Interviewer: The target is the DNA mimic protein DMP19 C-terminal domain-containing protein from Planctomycetes bacterium Pla133.

Target sequence: MHDEAMSDELLELASEVAFERLADAGGDPRDLQDPLRTIAIVYAAQGVIDNGGLRYLFEADWPGQPPYSLLSDAYRNIGAAREAQAIDAATALFDFADPQTDSDRRCELLAGPVGERIEALDGEFSDDIWRLLSTYAHAHARVFEDLRA

Starting minibinder: MNRYLYLAIKYVKVGVPPSELRKQMPPKSPEAQRVFEEVARLIEEEGDVERARELIRRFYREEEEKRR

The predicted pose of the binder on its target:
Amino acid sequence: MHDEAMSDELLELASEVAFERLADAGGDPRDLQDPLRTIAIVYAAQGVIDNGGLRYLFEADWPGQPPYSLLSDAYRNIGAAREAQAIDAATALFDFADPQTDSDRRCELLAGPVGERIEALDGEFSDDIWRLLSTYAHAHARVFEDLRA
Amino acid sequence: MNRYLYLAIKYVKVGVPPSELRKQMPPKSPEAQRVFEEVARLIEEEGDVERARELIRRFYREEEEKRR
């Protein structure tokens, strides 16, 4: 009894729409509106976290260099408040303004104790994120159908 | 469930070259890297997104079985 598992096709289609619109907008998720923005952000962030955890997320440069609060807001939108708080906590470990804009300085800090503290925050990430995102996409399925027309 | 390779498909489909993805989002394991390379080939050379999805689904199913 996993309706979310049966809606994996919907999430994949919705994310394809969201990523196409993101590319059309030049890569900056701030130029999208929900539900597309939330889907694009969470799908991308969680895909990266699945690969290498929060450390990998913060090592990467994000198109448009959006503030990390945009990521945590998107996780809150799907009901992942604990994970959103972990992103905020990790962001706060960078001791300079607008860490999203300075990859070299982020990576320098990540190579030291900040990186270890951020890796410890991986434990705050549940196995539920893809289910929550799928549920969110399903709740907005009509928007994706309209956008393809 | 892990969706890293499904994320890679999204980027390849919108025109991000696989070489650029490997630089920015390298797969963390040799097995995932092998699957990524075949997925990229299926999409770019054959246009076979459905087969690429099935390959990813099989890989993740096998990964789940290993953890049991």

Designer: All structures and binding effects here are predicted, not measured.

Interviewer: The first mutant changes binder Leu7 to Phe and Lys28 to Glu. Leu7 touches target Phe19, Tyr43, Ala44 and Gly47; Lys28 touches Asn51 and Gly52. Keep or drop?

Designer: Drop it; predicted binding suffers. The binder has no reliable placement, and either change could be responsible.

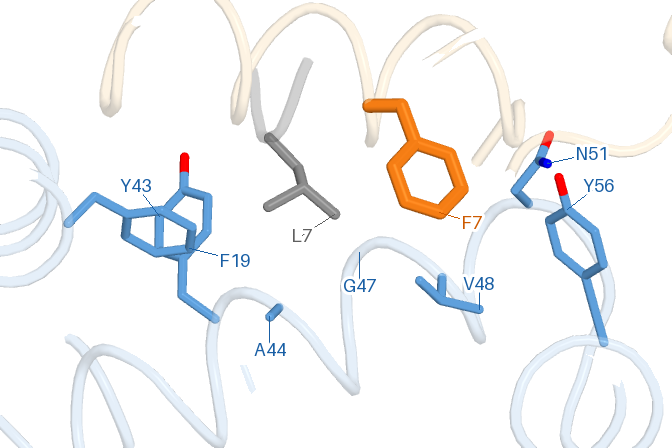
Leu7 to Phe near target Phe19, Tyr43 and Ala44, with the old side chain gray, the new orange and target residues blue. Throughout, dashed lines are the polar contacts of just the one model drawn; the discussion ignores those that don't recur across predictions.

Interviewer: Do Leu7 to His and Pro26 to Phe tighten the hold? Loop residue Pro26 rests against target Tyr56, its backbone hydrogen-bonding there and to Asn51.

Designer: Seemingly not; the modelled grip loosens and the pose is uncertain. Polar histidine may suit Leu7's greasy patch poorly, but isn't tried alone.

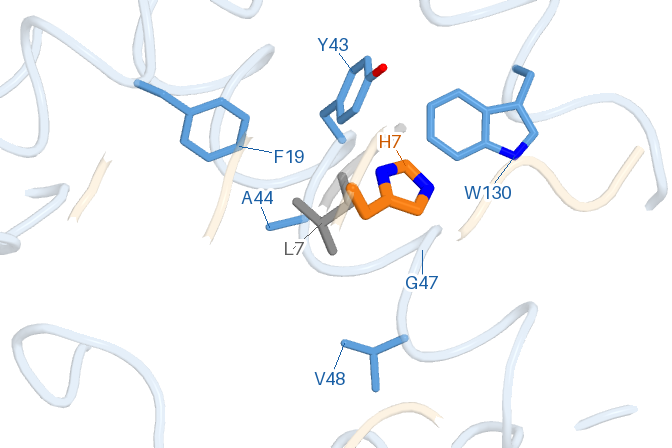
Leu7 to His near target Phe19, Tyr43 and Ala44.

Interviewer: Binder Arg3 forms salt bridges with target Asp8 and Glu12, touches Tyr43 and Trp130, and makes a backbone hydrogen bond to Asp50. Is Arg3 to Leu worse?

Designer: Yes, it's predicted to bind worse, with no clear pose. Leucine lacks the charge and reach that probably suit this acidic, aromatic patch.

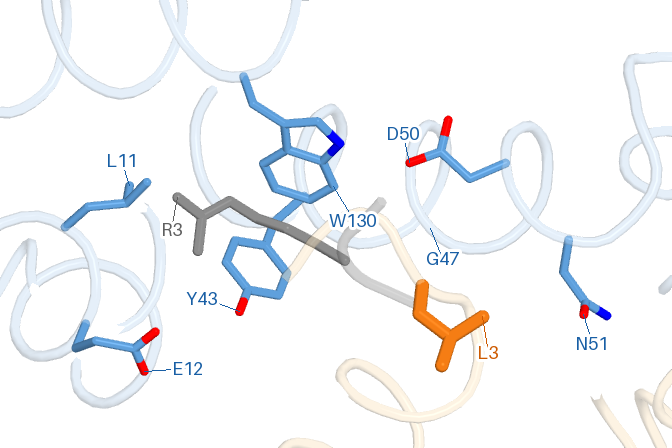
Arg3 to Leu near target Glu12, Tyr43 and Trp130.

Interviewer: Would you keep Asn2 to Leu with Tyr11 to His? The originals touch target Asp50 and Phe19, respectively.

Designer: Drop them; computed binding suffers. With placement uncertain, I can't separate their effects.

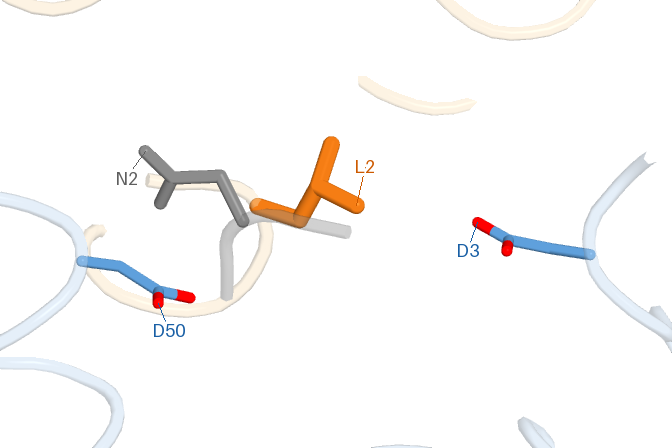
Asn2 to Leu near target Asp3 and Asp50.

Interviewer: Binder Met25's loop backbone hydrogen-bonds to target Tyr56. Does Met25 to Glu hold tighter?

Designer: Seemingly not; its predicted grip loosens, leaving no dependable pose. Extra negative charge may be unwelcome beside an acidic target.

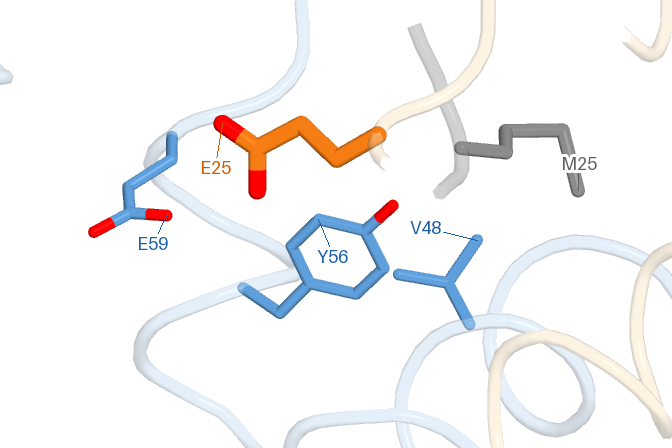
Met25 to Glu near target Val48, Tyr56 and Glu59.

Interviewer: Is the binder worse after Val14 to Leu and Val16 to Met? Val14, in the first helix, touches target Glu20 and Ala23; loop residue Val16 has no steady contact.

Designer: No, it's predicted to bind better, and both changes carry forward. Leu14 meets target Phe19, Leu22 and Ala23, while Met16 still has no consistent partner. Binder Lys13 gains Phe19 and Glu20, though Leu7 loses Phe19.

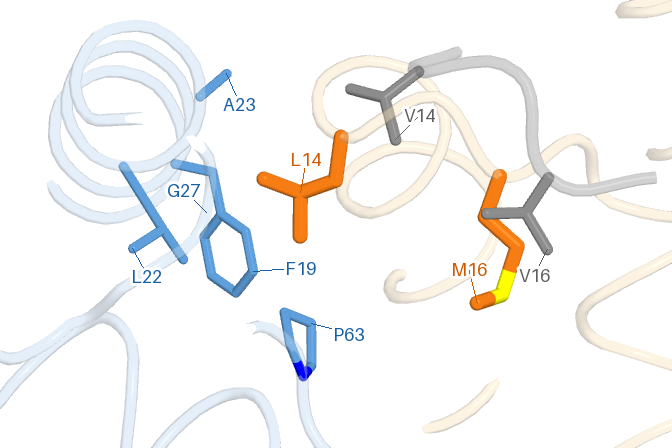
Val14 to Leu and Val16 to Met, with target Phe19, Leu22 and Ala23.

Interviewer: Next, Leu14 to Val reverses one change at that hydrophobic patch. Keep or drop?

Designer: Keep it; predicted binding improves again. Val14 touches target Leu22, Ala23 and Pro63, perhaps fitting more snugly. Only Met16 now differs from the start, so it appears beneficial, though its contacts don't explain why.

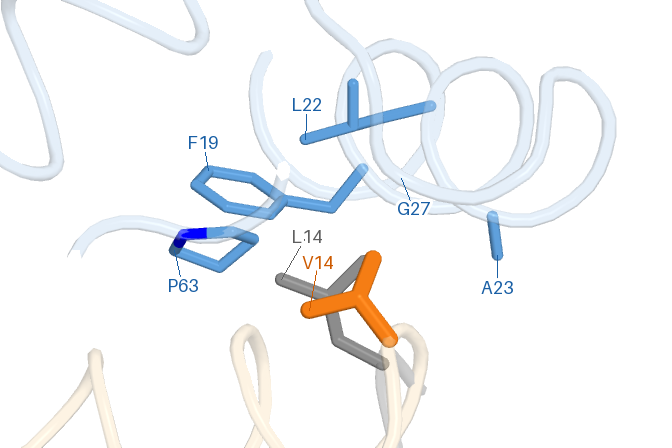
Leu14 to Val near target Leu22, Ala23 and Pro63.

Interviewer: Does Arg3 to Val hold tighter? Arg3 still contacts target Asp8, Glu12, Tyr43 and Trp130.

Designer: Seemingly not; the modelled grip loosens greatly, and no convincing pose emerges. Short, uncharged valine presumably cannot replace those interactions.

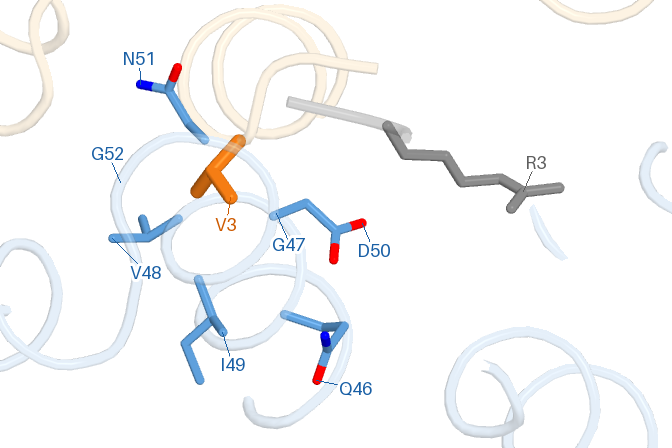
Arg3 to Val near target Gly47, Asp50 and Asn51.

Interviewer: Now Lys10 to Tyr and Pro26 to Ser. Lys10 pairs with target Glu12, hydrogen-bonds to Ser15 and touches Glu16, Phe19 and Tyr43. Pro26 still holds Asn51 and Tyr56. Worse than the best design so far?

Designer: No, predicted binding is better, so both stay. Tyr10 retains those contacts except the salt bridge, and its ring may suit the aromatic neighbors. Ser26 preserves the backbone hydrogen bonds. Binder Tyr4 gains target Val48 and Tyr56, while Arg3 loses its Glu12 bridge. Neither change earns sole credit.

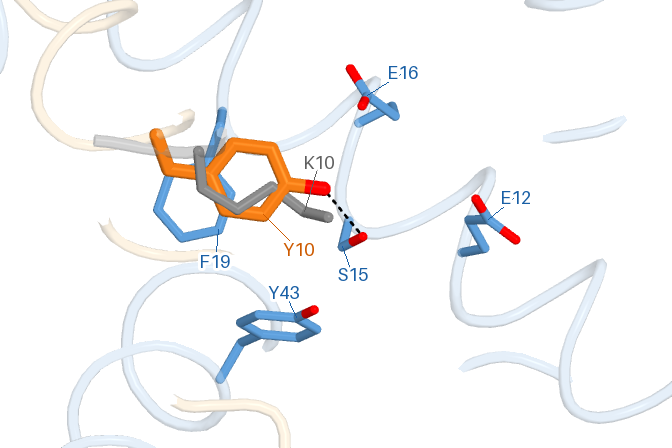
Lys10 to Tyr near target Ser15, Phe19 and Tyr43.

Interviewer: With Arg3 now just lying against target Tyr43 and Trp130, would you keep Arg3 to Leu?

Designer: Drop it; predicted binding suffers badly, with no trustworthy pose. Even without a steady salt bridge, arginine's length or charge seems to matter.

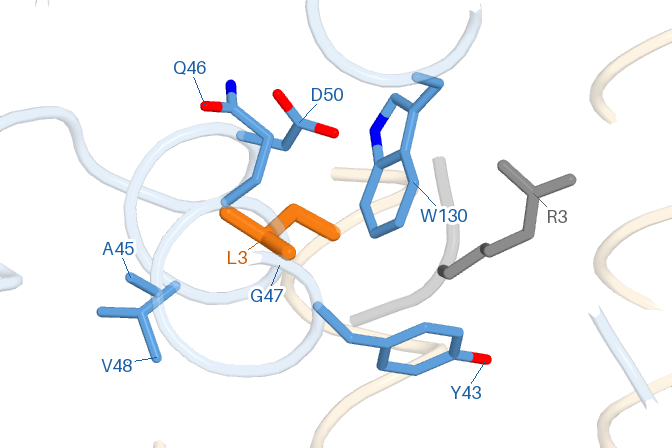
Arg3 to Leu near target Tyr43, Asp50 and Trp130.

Interviewer: Binder Pro27 only grazes target Asn51. Does Pro27 to Arg tighten the hold?

Designer: Seemingly not; the computed grip is far looser and the placement unclear. Proline's rigidity may shape the loop for its neighbors' hydrogen bonds.

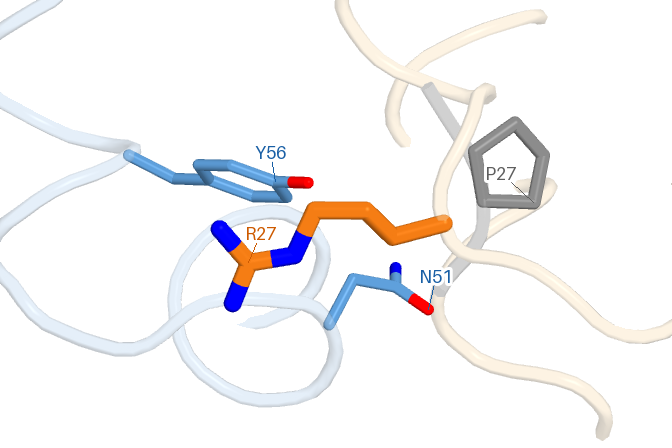
Pro27 to Arg near target Asn51 and Tyr56.

Interviewer: Is the binder worse with Tyr6 to Arg and Val14 to Ala? Tyr6 touches target Tyr43; Val14 touches Leu22, Ala23 and Pro63.

Designer: Yes, it's predicted to bind far worse, without a reliable pose. Losing either the aromatic contact or valine's bulk could explain it.

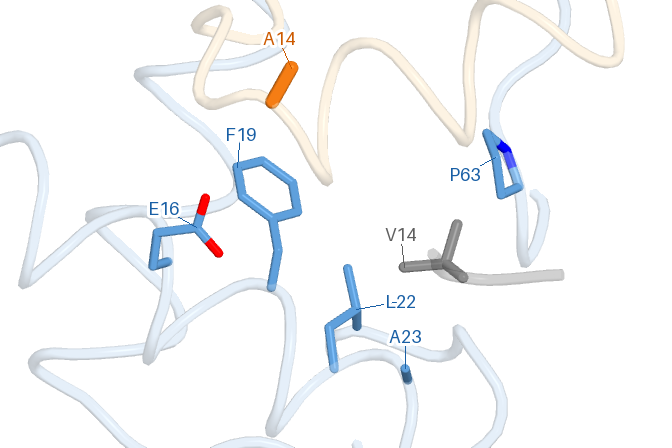
Val14 to Ala near target Leu22, Ala23 and Pro63.

Interviewer: Keep or drop Asn2 to Gln with Tyr11 to Trp? Asn2 brushes target Gly47 and Asp50, and Tyr11 now touches Pro63.

Designer: Keep both; predicted binding improves. Gln2 rests against target Asp50, and Trp11 reaches Ala44, Trp62 and Pro63, though binder Met1 loses its hydrogen bond to Trp130. The larger ring plausibly fills that hydrophobic site better, but glutamine may contribute too.

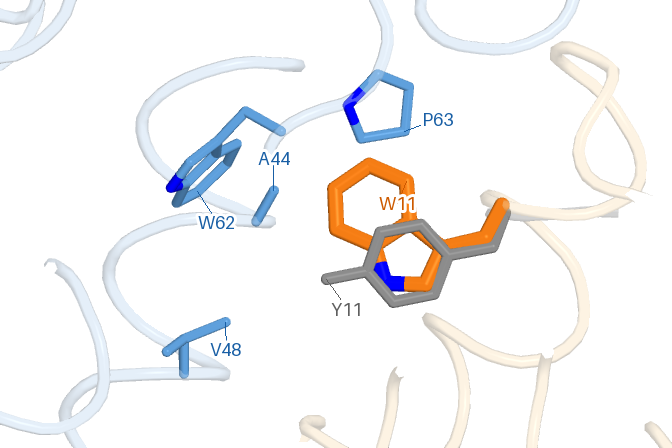
Tyr11 to Trp near target Ala44, Trp62 and Pro63.

Interviewer: Ser26's backbone hydrogen-bonds to target Asn51 and Tyr56. Does Ser26 to Thr hold tighter?

Designer: Seemingly not; its predicted grip loosens sharply. Thr26 keeps only the Tyr56 bond, and binder Tyr10 loses its bond to target Ser15, although Met1 and Leu7 regain contacts. Threonine's branching may distort a loop that accommodates proline or serine.

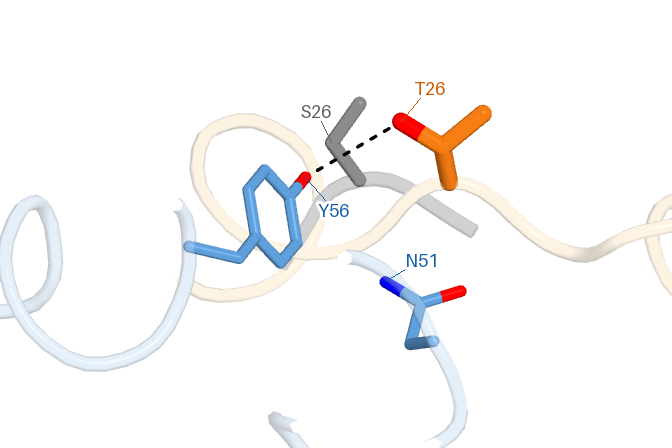
Ser26 to Thr near target Asn51 and Tyr56.

Interviewer: Are Arg3 to Tyr and Tyr6 to Glu worse? Both originals touch target Tyr43; Arg3 also meets Trp130 and again pairs with Glu12.

Designer: Yes, modelled binding is far worse, and the pose is uncertain. Removing positive charge and adding negative charge near target acids could both hurt.

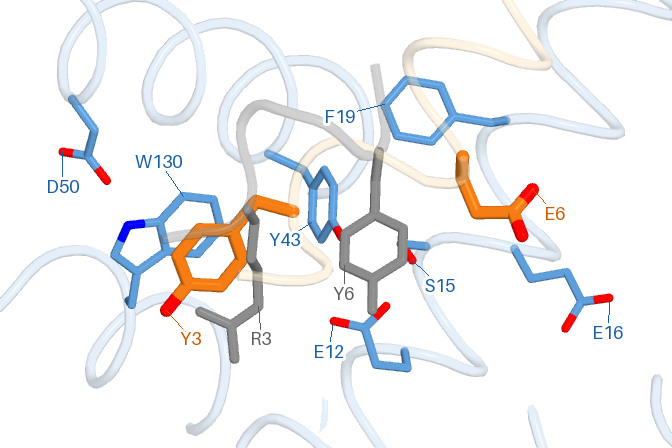
Arg3 to Tyr and Tyr6 to Glu near target Glu12, Tyr43 and Trp130.

Interviewer: Would you keep Val14 to Pro with Arg53 to Lys? Val14 contacts target Leu22, Ala23 and Pro63; Arg53, in the fourth helix, forms a salt bridge with Glu16.

Designer: Drop them; predicted binding suffers greatly, with no clear placement. Proline may disrupt the first helix, or shorter lysine may pair less well.

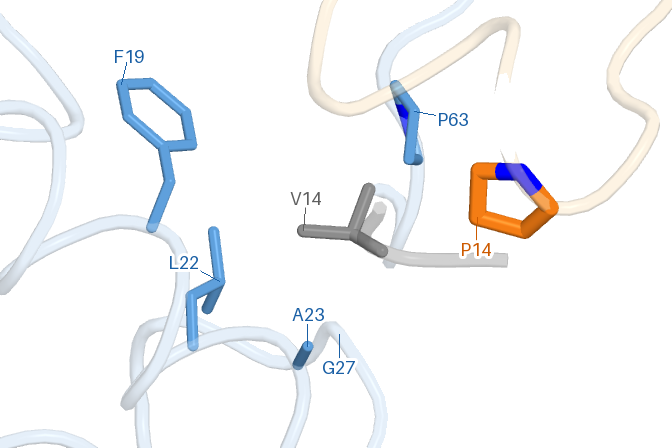
Val14 to Pro near target Leu22, Ala23 and Pro63.

Interviewer: Which design is best overall?

Designer: The one carrying Gln2, Tyr10, Trp11, Met16 and Ser26. It's predicted to bind far better than the start, with a confidently modelled interface.

Its sequence is: MQRYLYLAIYWVKVGMPPSELRKQMSPKSPEAQRVFEEVARLIEEEGDVERARELIRRFYREEEEKRR

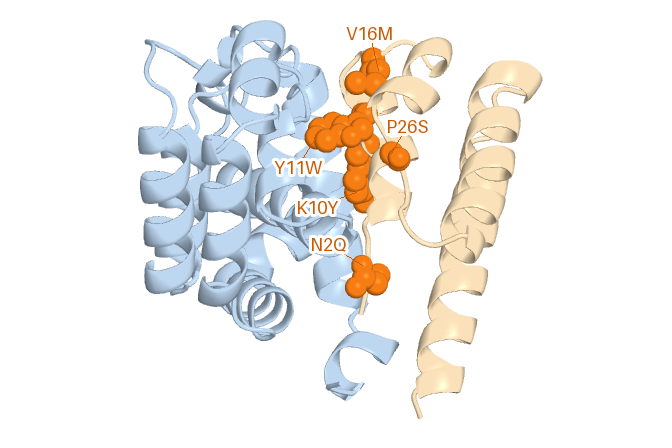
The final complex, with the target pale blue, the binder pale orange and side chains differing from the start as orange spheres.

Interviewer: What does this target want from a binder?

Designer: The predictions favor an aromatic, hydrophobic first helix: binder Tyr4 against target Val48 and Tyr56, Tyr6 and Leu7 against Tyr43, Tyr10 beside Ser15 and Phe19, Trp11 against Trp62 and Pro63, and compact Val14 at Leu22 and Ala23. Positive side chains flank it, with Arg3 at target Glu12, Tyr43 and Trp130, and Arg53 at Glu16. Polar Gln2 meets target Asp50, and Met16 seems to help indirectly.

The binder's loop should keep its backbone hydrogen bonds to target Asn51 and Tyr56, apparently supported by Ser26 and Pro27. The single changes argue against replacing Arg3 with a hydrophobic residue, or placing glutamate at 25, threonine at 26 or arginine at 27. Warnings from paired changes, such as losing Tyr6 or Leu7, are less certain.